# Mutations in a minibinder designed against Elongin-B

The target was Elongin-B.

Target sequence: MDVFLMIRRHKTTIFTDAKESSTVFELKRIVEGILKRPPEEQRLYKDDQLLDDGKTLGECGFTSQTARPQAPATVGLAFRAALAVLELTL

Starting binder sequence: MSIVEFLKELMGRSESPKKIIIKVFKKLGLKIDYDGVEDYEKAGRTRIVVEEDEDGEYTTLILYDEEEGKYVKVTLTKKEVKKFKKEARKQ

Predicted starting complex, target first:
Amino acid sequence: MDVFLMIRRHKTTIFTDAKESSTVFELKRIVEGILKRPPEEQRLYKDDQLLDDGKTLGECGFTSQTARPQAPATVGLAFRAALAVLELTL
Amino acid sequence: MSIVEFLKELMGRSESPKKIIIKVFKKLGLKIDYDGVEDYEKAGRTRIVVEEDEDGEYTTLILYDEEEGKYVKVTLTKKEVKKFKKEARKQ
Repeated sequence: MDVFLMIRRHKTTIFTDAKESSTVFELKRIVEGILKRPPEEQRLYKDDQLLDDGKTLGECGFTSQTARPQAPATVGLAFRAALAVLELTL
Repeated sequence: MSIVEFLKELMGRSESPKKIIIKVFKKLGLKIDYDGVEDYEKAGRTRIVVEEDEDGEYTTLILYDEEEGKYVKVTLTKKEVKKFKKEARKQ
């Protein structure tokens, strides 16, 4: 079953589809191909909940019934390096 | 309506949203950059990437053009976004 997503970080939006049975880690691989940051630098969120790499998108609550082409679900994206830069300036 | 919200609407009413987008780019005579896009082959060919600048003056769309066999990049001004949305609604 396909789920339709908007992966959003600041001024960037990636519209993509994925299998409900695919994992959060596999979604990070898609992001890596586009934004060139490896999965270990990525944090993915549903609302404000950090998503675990080993869970499927379905287990995270993304279903084909709720993540449709005309109403894609939003996946928040943050990069770890932004937090590391803040610490360096302290 | 933001370009992201407009694209959501377009995807909901069309089976071929990428084909509509590229058709409108060509119809409006927008400059399509085939050489400025890094290789996205690992990311797949179904994705649409939207990047807006901090000022909101420019919007960049990146997507796969199946007829050319390449990723394309088009950067639109605010005025061009309005024209794009108007023409795309006609399709």

All structures and outcomes described here were computed, not measured, with each effect resting on a model's assessment of the predicted interface.

Step 1. The binder mutations L7→A and E54→D were made together, and their predicted effect was negative. L7, in the binder's first helix, had rested against the target's F15, and alanine kept that contact with a much smaller nonpolar surface. E54, in a loop, had lain against the target's H10 and formed a hydrogen bond with it, whereas the shorter aspartate only grazed H10 and K11. Either shortening could have been costly, and a new contact between the binder's V49 and the target's I34 did not compensate. The starting design remained the parent sequence, the one to which further mutations were applied.

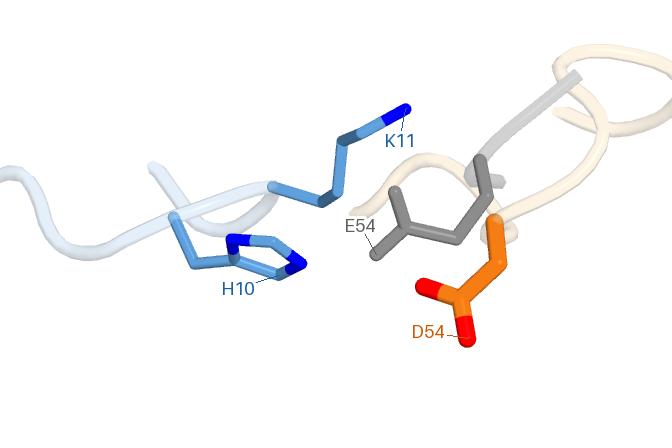
The E54→D site near the target's H10 and K11, with the old side chain in gray, the new one in orange and target residues in blue. Here and below, any dashes link polar atoms that lie close in one sampled model; the text counts only contacts that most of the models share.

Step 2. A43→Q and D53→E, both in binder loops, left predicted affinity essentially unchanged. A43 had sat against G33 and I34 in a target helix, while the larger, polar glutamine found no lasting partner. Position 53 only brushed the target's K11 with either acidic side chain, and the binder's E54 lost its close packing with H10. These contacts seemed to contribute little, and neither mutation was kept.

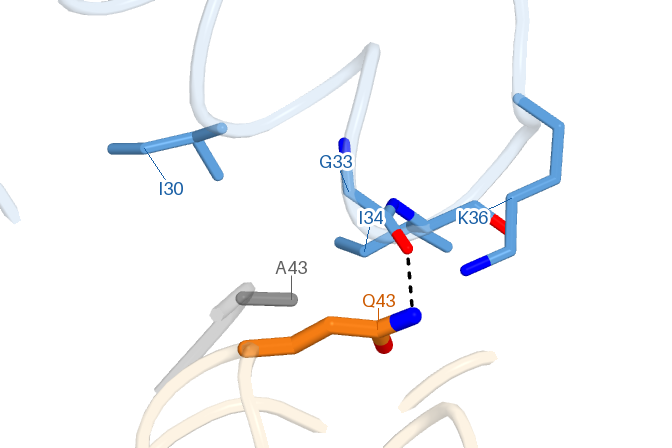
A43→Q shown with the target's I30, G33, I34 and K36.

Step 3. I48→W was disfavored by the calculation. I48 lay in the binder's first strand, where its backbone was hydrogen-bonded to that of the target's F15 and its side chain touched the same residue. Tryptophan preserved both interactions, and the binder's Y40 gained contact with the target's I34, so the contacts alone did not explain the loss. The bulky indole may have fitted less comfortably than isoleucine, whose branched shape also suits a strand. The mutation was discarded.

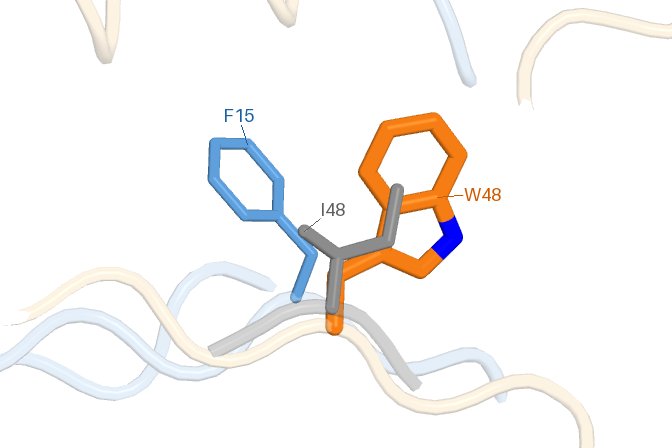
I48→W beside the target's F15.

Step 4. With I48→F, the calculation showed neither a clear gain nor a clear loss. Phenylalanine also maintained the backbone bond and side-chain contact with the target's F15. Around it, the binder's T46 and V49 settled against D17 and I34, while its L7, R47 and E54 lost packing with F15, T16 and H10, respectively. The smaller aromatic ring was apparently accommodated through an even exchange of contacts, and the parent sequence kept I48.

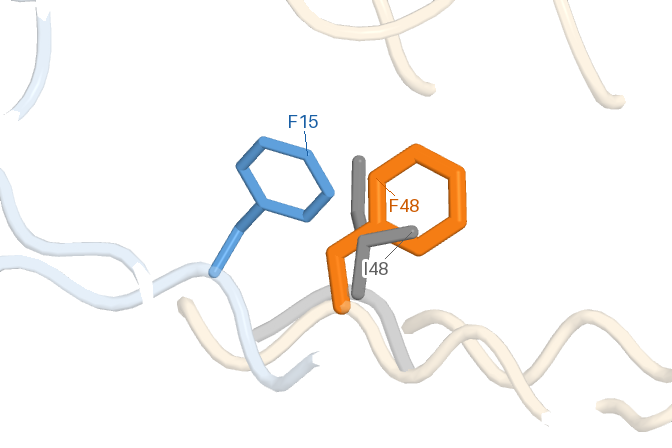
I48→F next to the target's F15.

Step 5. The pair G12→S and V49→N was predicted to impair binding. In the binder's first helix, serine came up against the target's Q70, which glycine had scarcely reached. In the strand, V49 had lightly touched the target's T13, I14 and I34, and asparagine stayed similarly loose, while the binder's Y40 gained contact with I34. An amide is a poor match for isoleucine neighbors, and asparagine favors strands less than valine does. That could account for the loss, although the serine was not tested separately. Both mutations were dropped.

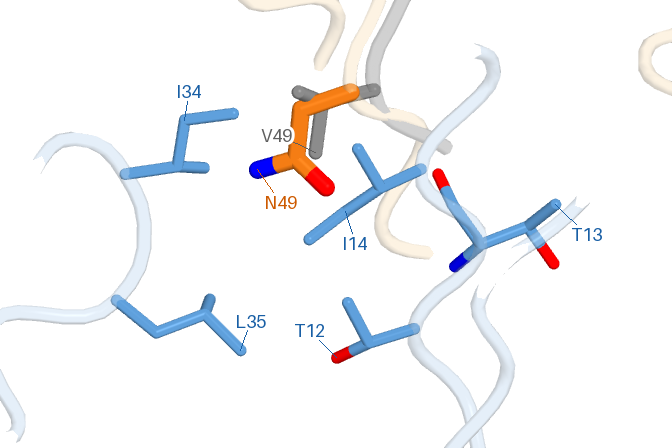
V49→N with the target's T12, T13, I14, I34 and L35.

Step 6. R47→L and V50→A, both in the binder's first strand, had no appreciable predicted effect. R47 had formed a hydrogen bond with the target's T16 and lain against T16 and I30. Leucine gave up the bond and touched T16 and I34 instead, and the binder's Y40 also met I34. Alanine at position 50 lost valine's contact with F15 but retained the backbone bond to the target's T13. The strand pairing thus survived the side-chain changes, and new nonpolar contacts may have offset the losses. The parent sequence was unchanged.

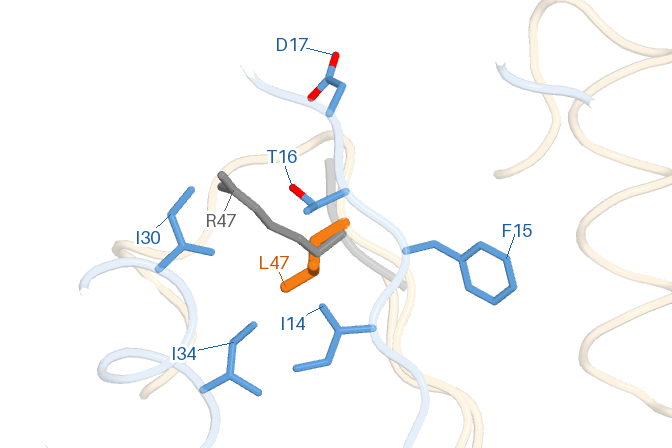
R47→L among the target's I14, F15, T16, D17, I30 and I34.

Step 7. Predicted affinity held about level when E51→K was combined with E54→D. Strand position 51 made only glancing contact with the target's K11 and T12, whichever charge it carried. This time D54 kept the hydrogen bond to H10, though without glutamate's packing, and the binder's Y40 and V49 both reached the target's I34. Aspartate could therefore be tolerated, which hinted that L7→A had contributed to the loss in step 1. Neither mutation was carried forward.

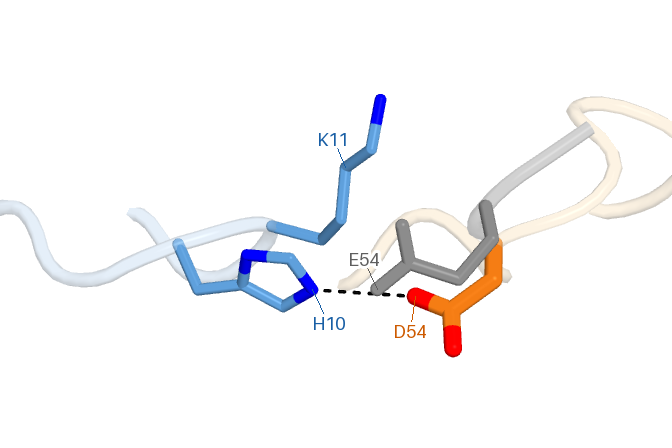
E54→D alongside the target's H10 and K11.

Step 8. The calculation was indifferent to E38→Q and E52→Q, each of which removed a negative charge from the binder. Loop residue E38 had been in marginal contact with the target's K36, and glutamine had no steady partner there. At strand position 52, glutamine reproduced both the backbone hydrogen bond and the packing with the target's K11, while the binder's V49 gained contact with I34. Recognition of K11 seemed to depend more on the backbone than on charge attraction. Both glutamates were retained.

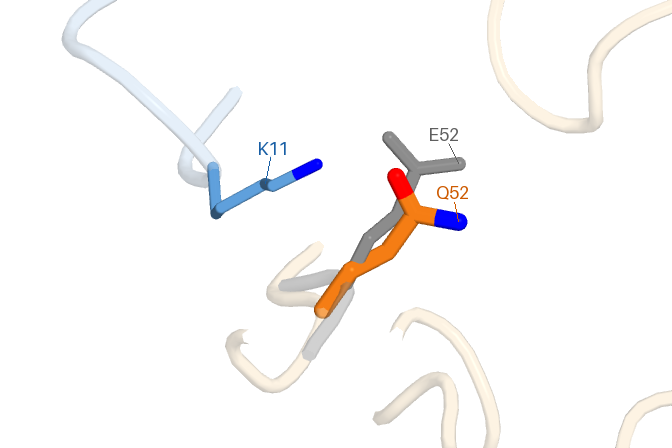
E52→Q next to the target's K11.

Step 9. E9→P produced a predicted gain. Neither residue at this position in the binder's first helix made a lasting contact with the target. Elsewhere, the binder's M11 came against P69 and its R47 against I14, while its K8 lost contact with F15. Proline lacks a backbone amide hydrogen and usually disturbs a helix, so it may have altered how this one met the target, but the contacts did not establish a cause. The variant became the parent sequence.

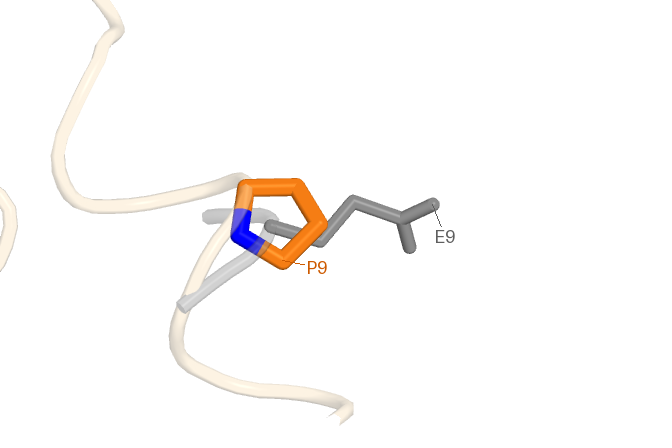
The E9→P site, with no target residue near enough to be drawn.

Step 10. A large predicted loss followed L7→F and K8→G in the binder's first helix. Phenylalanine still touched the target's F15, as leucine had. K8, however, had lain against the target's M6 and P72, and glycine made no stable contact. The methylene groups of lysine can cover nonpolar surface, and glycine both removed them and probably loosened a helix that already carried P9. A poor fit of F7 could not be excluded. The pair was rejected.

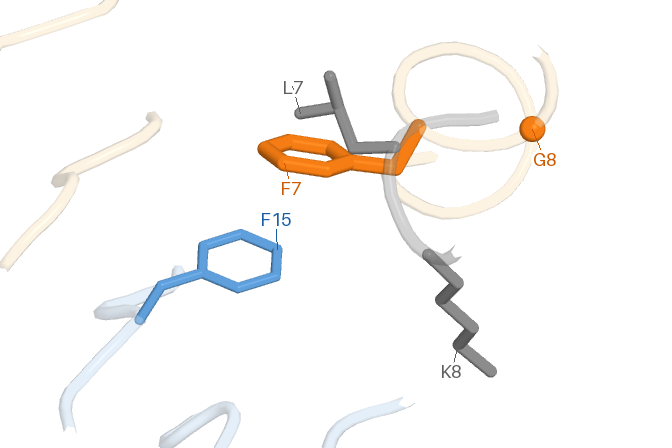
K8→G and L7→F near the target's F15, with the old binder laid onto the new pose.

Step 11. The loop mutations A43→F and T46→P were favored by the calculation. F43 touched the target's G33, where alanine had touched both G33 and I34. P46 exchanged threonine's hydrogen bond to D17 for nonpolar contact with I34. The neighboring binder residue R47 gained a backbone hydrogen bond to the target's F15 and packing with F4 and F15, although it left I14. The binder's M11 also left P69, and its D39 lost a backbone hydrogen bond to K36. Proline may have fixed the entry to the strand in a shape that extended the pairing, but neither mutation was tested alone. Both entered the parent sequence.

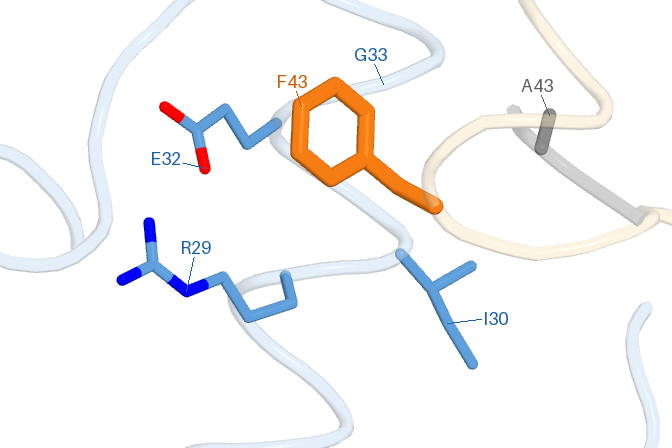
A43→F with the target's R29, I30, E32 and G33, the old binder laid onto the new pose.

Step 12. When I48→W was made in this new background, predicted affinity decreased sharply. Tryptophan again kept the backbone bond and side-chain contact with the target's F15. The adjacent binder residue R47 formed a salt bridge with D17 but lost its packing with F4 and T16. The large ring may have disturbed the seating of the strand, at a cost that the new charge pair did not repay. Isoleucine stayed.

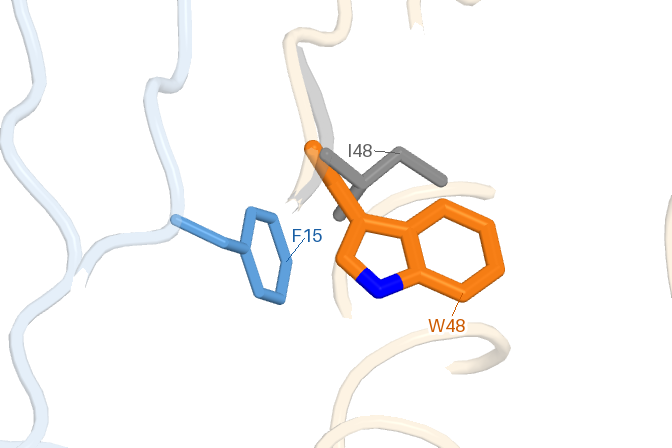
I48→W and the target's F15 in the background containing P9, F43 and P46.

Step 13. K42→E was predicted to improve binding. This binder loop position had no steady contact with the target before or after, and no other contact changed appreciably, so the gain had no direct structural explanation. The charge reversal might have suited nearby basic groups on the target, such as R29 and K36, or affected the loop's own conformation. E42 was added to the parent sequence.

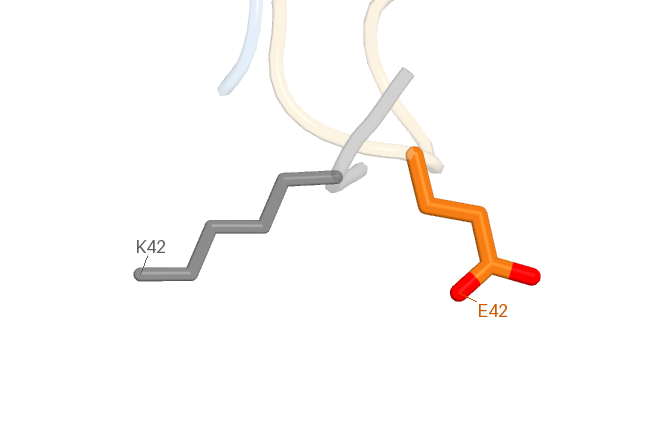
The K42→E site, where no target residue lies close enough to be shown.

Step 14. I48→F and E51→K together were strongly disfavored by the calculation. F48 retained the backbone bond and packing with the target's F15, and K51 remained at the fringe of K11 and T12, but the binder's R47 lost its packing with F15. Each mutation had appeared in a neutral variant earlier, in steps 4 and 7. The remodeled interface may have left less room for an aromatic ring at position 48, although the lysine or the combination could also have been responsible. Neither was kept.

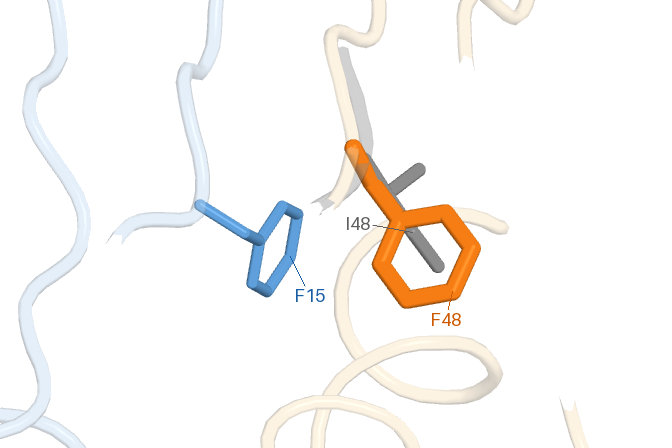
I48→F beside the target's F15, in the variant also carrying E51→K.

Step 15. For V4→N, the predicted effect was strongly negative. V4, near the start of the binder's first helix, had nestled among the target's M6, T13 and F15. With asparagine, the model could not place the binder with confidence, so no new contacts could be assigned. Putting an amide against this largely nonpolar patch probably removed an anchor for the helix. Valine was retained.

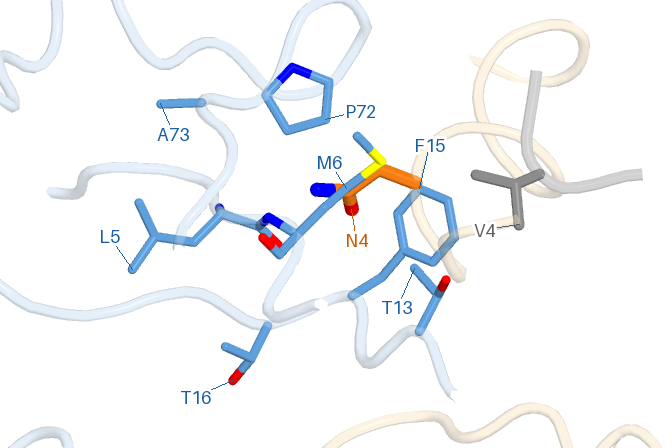
V4→N near the target's M6, T13, F15 and P72, with the variant laid onto the earlier design's pose.

Step 16. R47→P brought a large predicted loss. Arginine had lain against the target's F4, F15 and T16 and shared a backbone hydrogen bond with F15, whereas proline touched only I34. The binder's P46 lost its own contact with I34, and new contacts from its M11 to P69 and its R45 to D17 did not make up the difference. Since leucine had been tolerated here in step 6, albeit in an earlier background, the likely problem was proline's backbone, which cannot donate a hydrogen bond and fits poorly in a paired strand. The mutation was discarded.

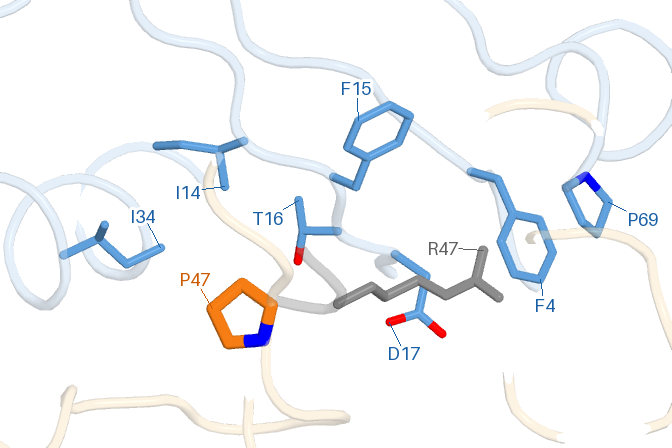
R47→P with the target's F4, I14, F15, T16, D17 and I34.

Step 17. Predicted affinity decreased with K8→R. In the binder's first helix, arginine preserved lysine's contacts with the target's M6 and P72 and added a hydrogen bond to the backbone of Q70. The contacts therefore did not explain the loss, though the broader guanidinium group may have been harder to accommodate. The parent sequence kept K8.

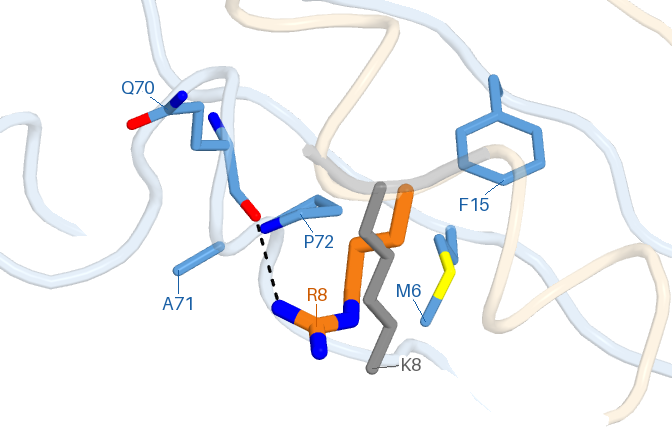
K8→R with the target's M6, F15, Q70, A71 and P72.

The best design overall was the parent sequence established in step 13, carrying E9→P, K42→E, A43→F and T46→P. The calculation favored it over the starting design by a wide margin, and its interface was modeled with confidence.

Final binder sequence: MSIVEFLKPLMGRSESPKKIIIKVFKKLGLKIDYDGVEDYEEFGRPRIVVEEDEDGEYTTLILYDEEEGKYVKVTLTKKEVKKFKKEARKQ

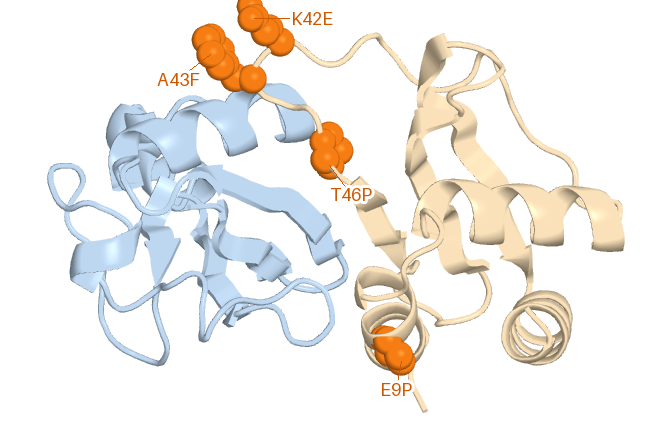
The final complex, with the target in pale blue, the binder in pale orange and side chains that differ from the start as orange spheres.

For Elongin-B, the predictions favored a binder that paired a strand with the target's K11 to F15 segment and covered F15 with a helix. Binder positions 47, 48, 50 and 52 supplied the backbone hydrogen bonds and were best filled by residues compatible with a strand. Isoleucine was the safest choice at 48, with valine at 49 against the target's I14. In the helix, nonpolar V4, L7 and M11 gathered around F15, while the long chain of K8 covered M6 and P72. At the margins, E54 bonded to the target's H10, and Y40, E41 and P46 met its helix at G33 and I34. P9, E42 and the F43 and P46 pair were favored, though the benefits of P9 and E42 appeared indirect.

The predictions argued against polar asparagine at 4, proline at 47, tryptophan at 48 and arginine at 8. Alanine or phenylalanine at 7, glycine at 8, serine at 12 and asparagine at 49 appeared only in disfavored pairs and warranted caution, as did phenylalanine at 48 with K51 in the later background. An added hydrogen bond or salt bridge did not by itself bring a predicted gain, and the favored designs all preserved the strand pairing and the nonpolar cover over F15.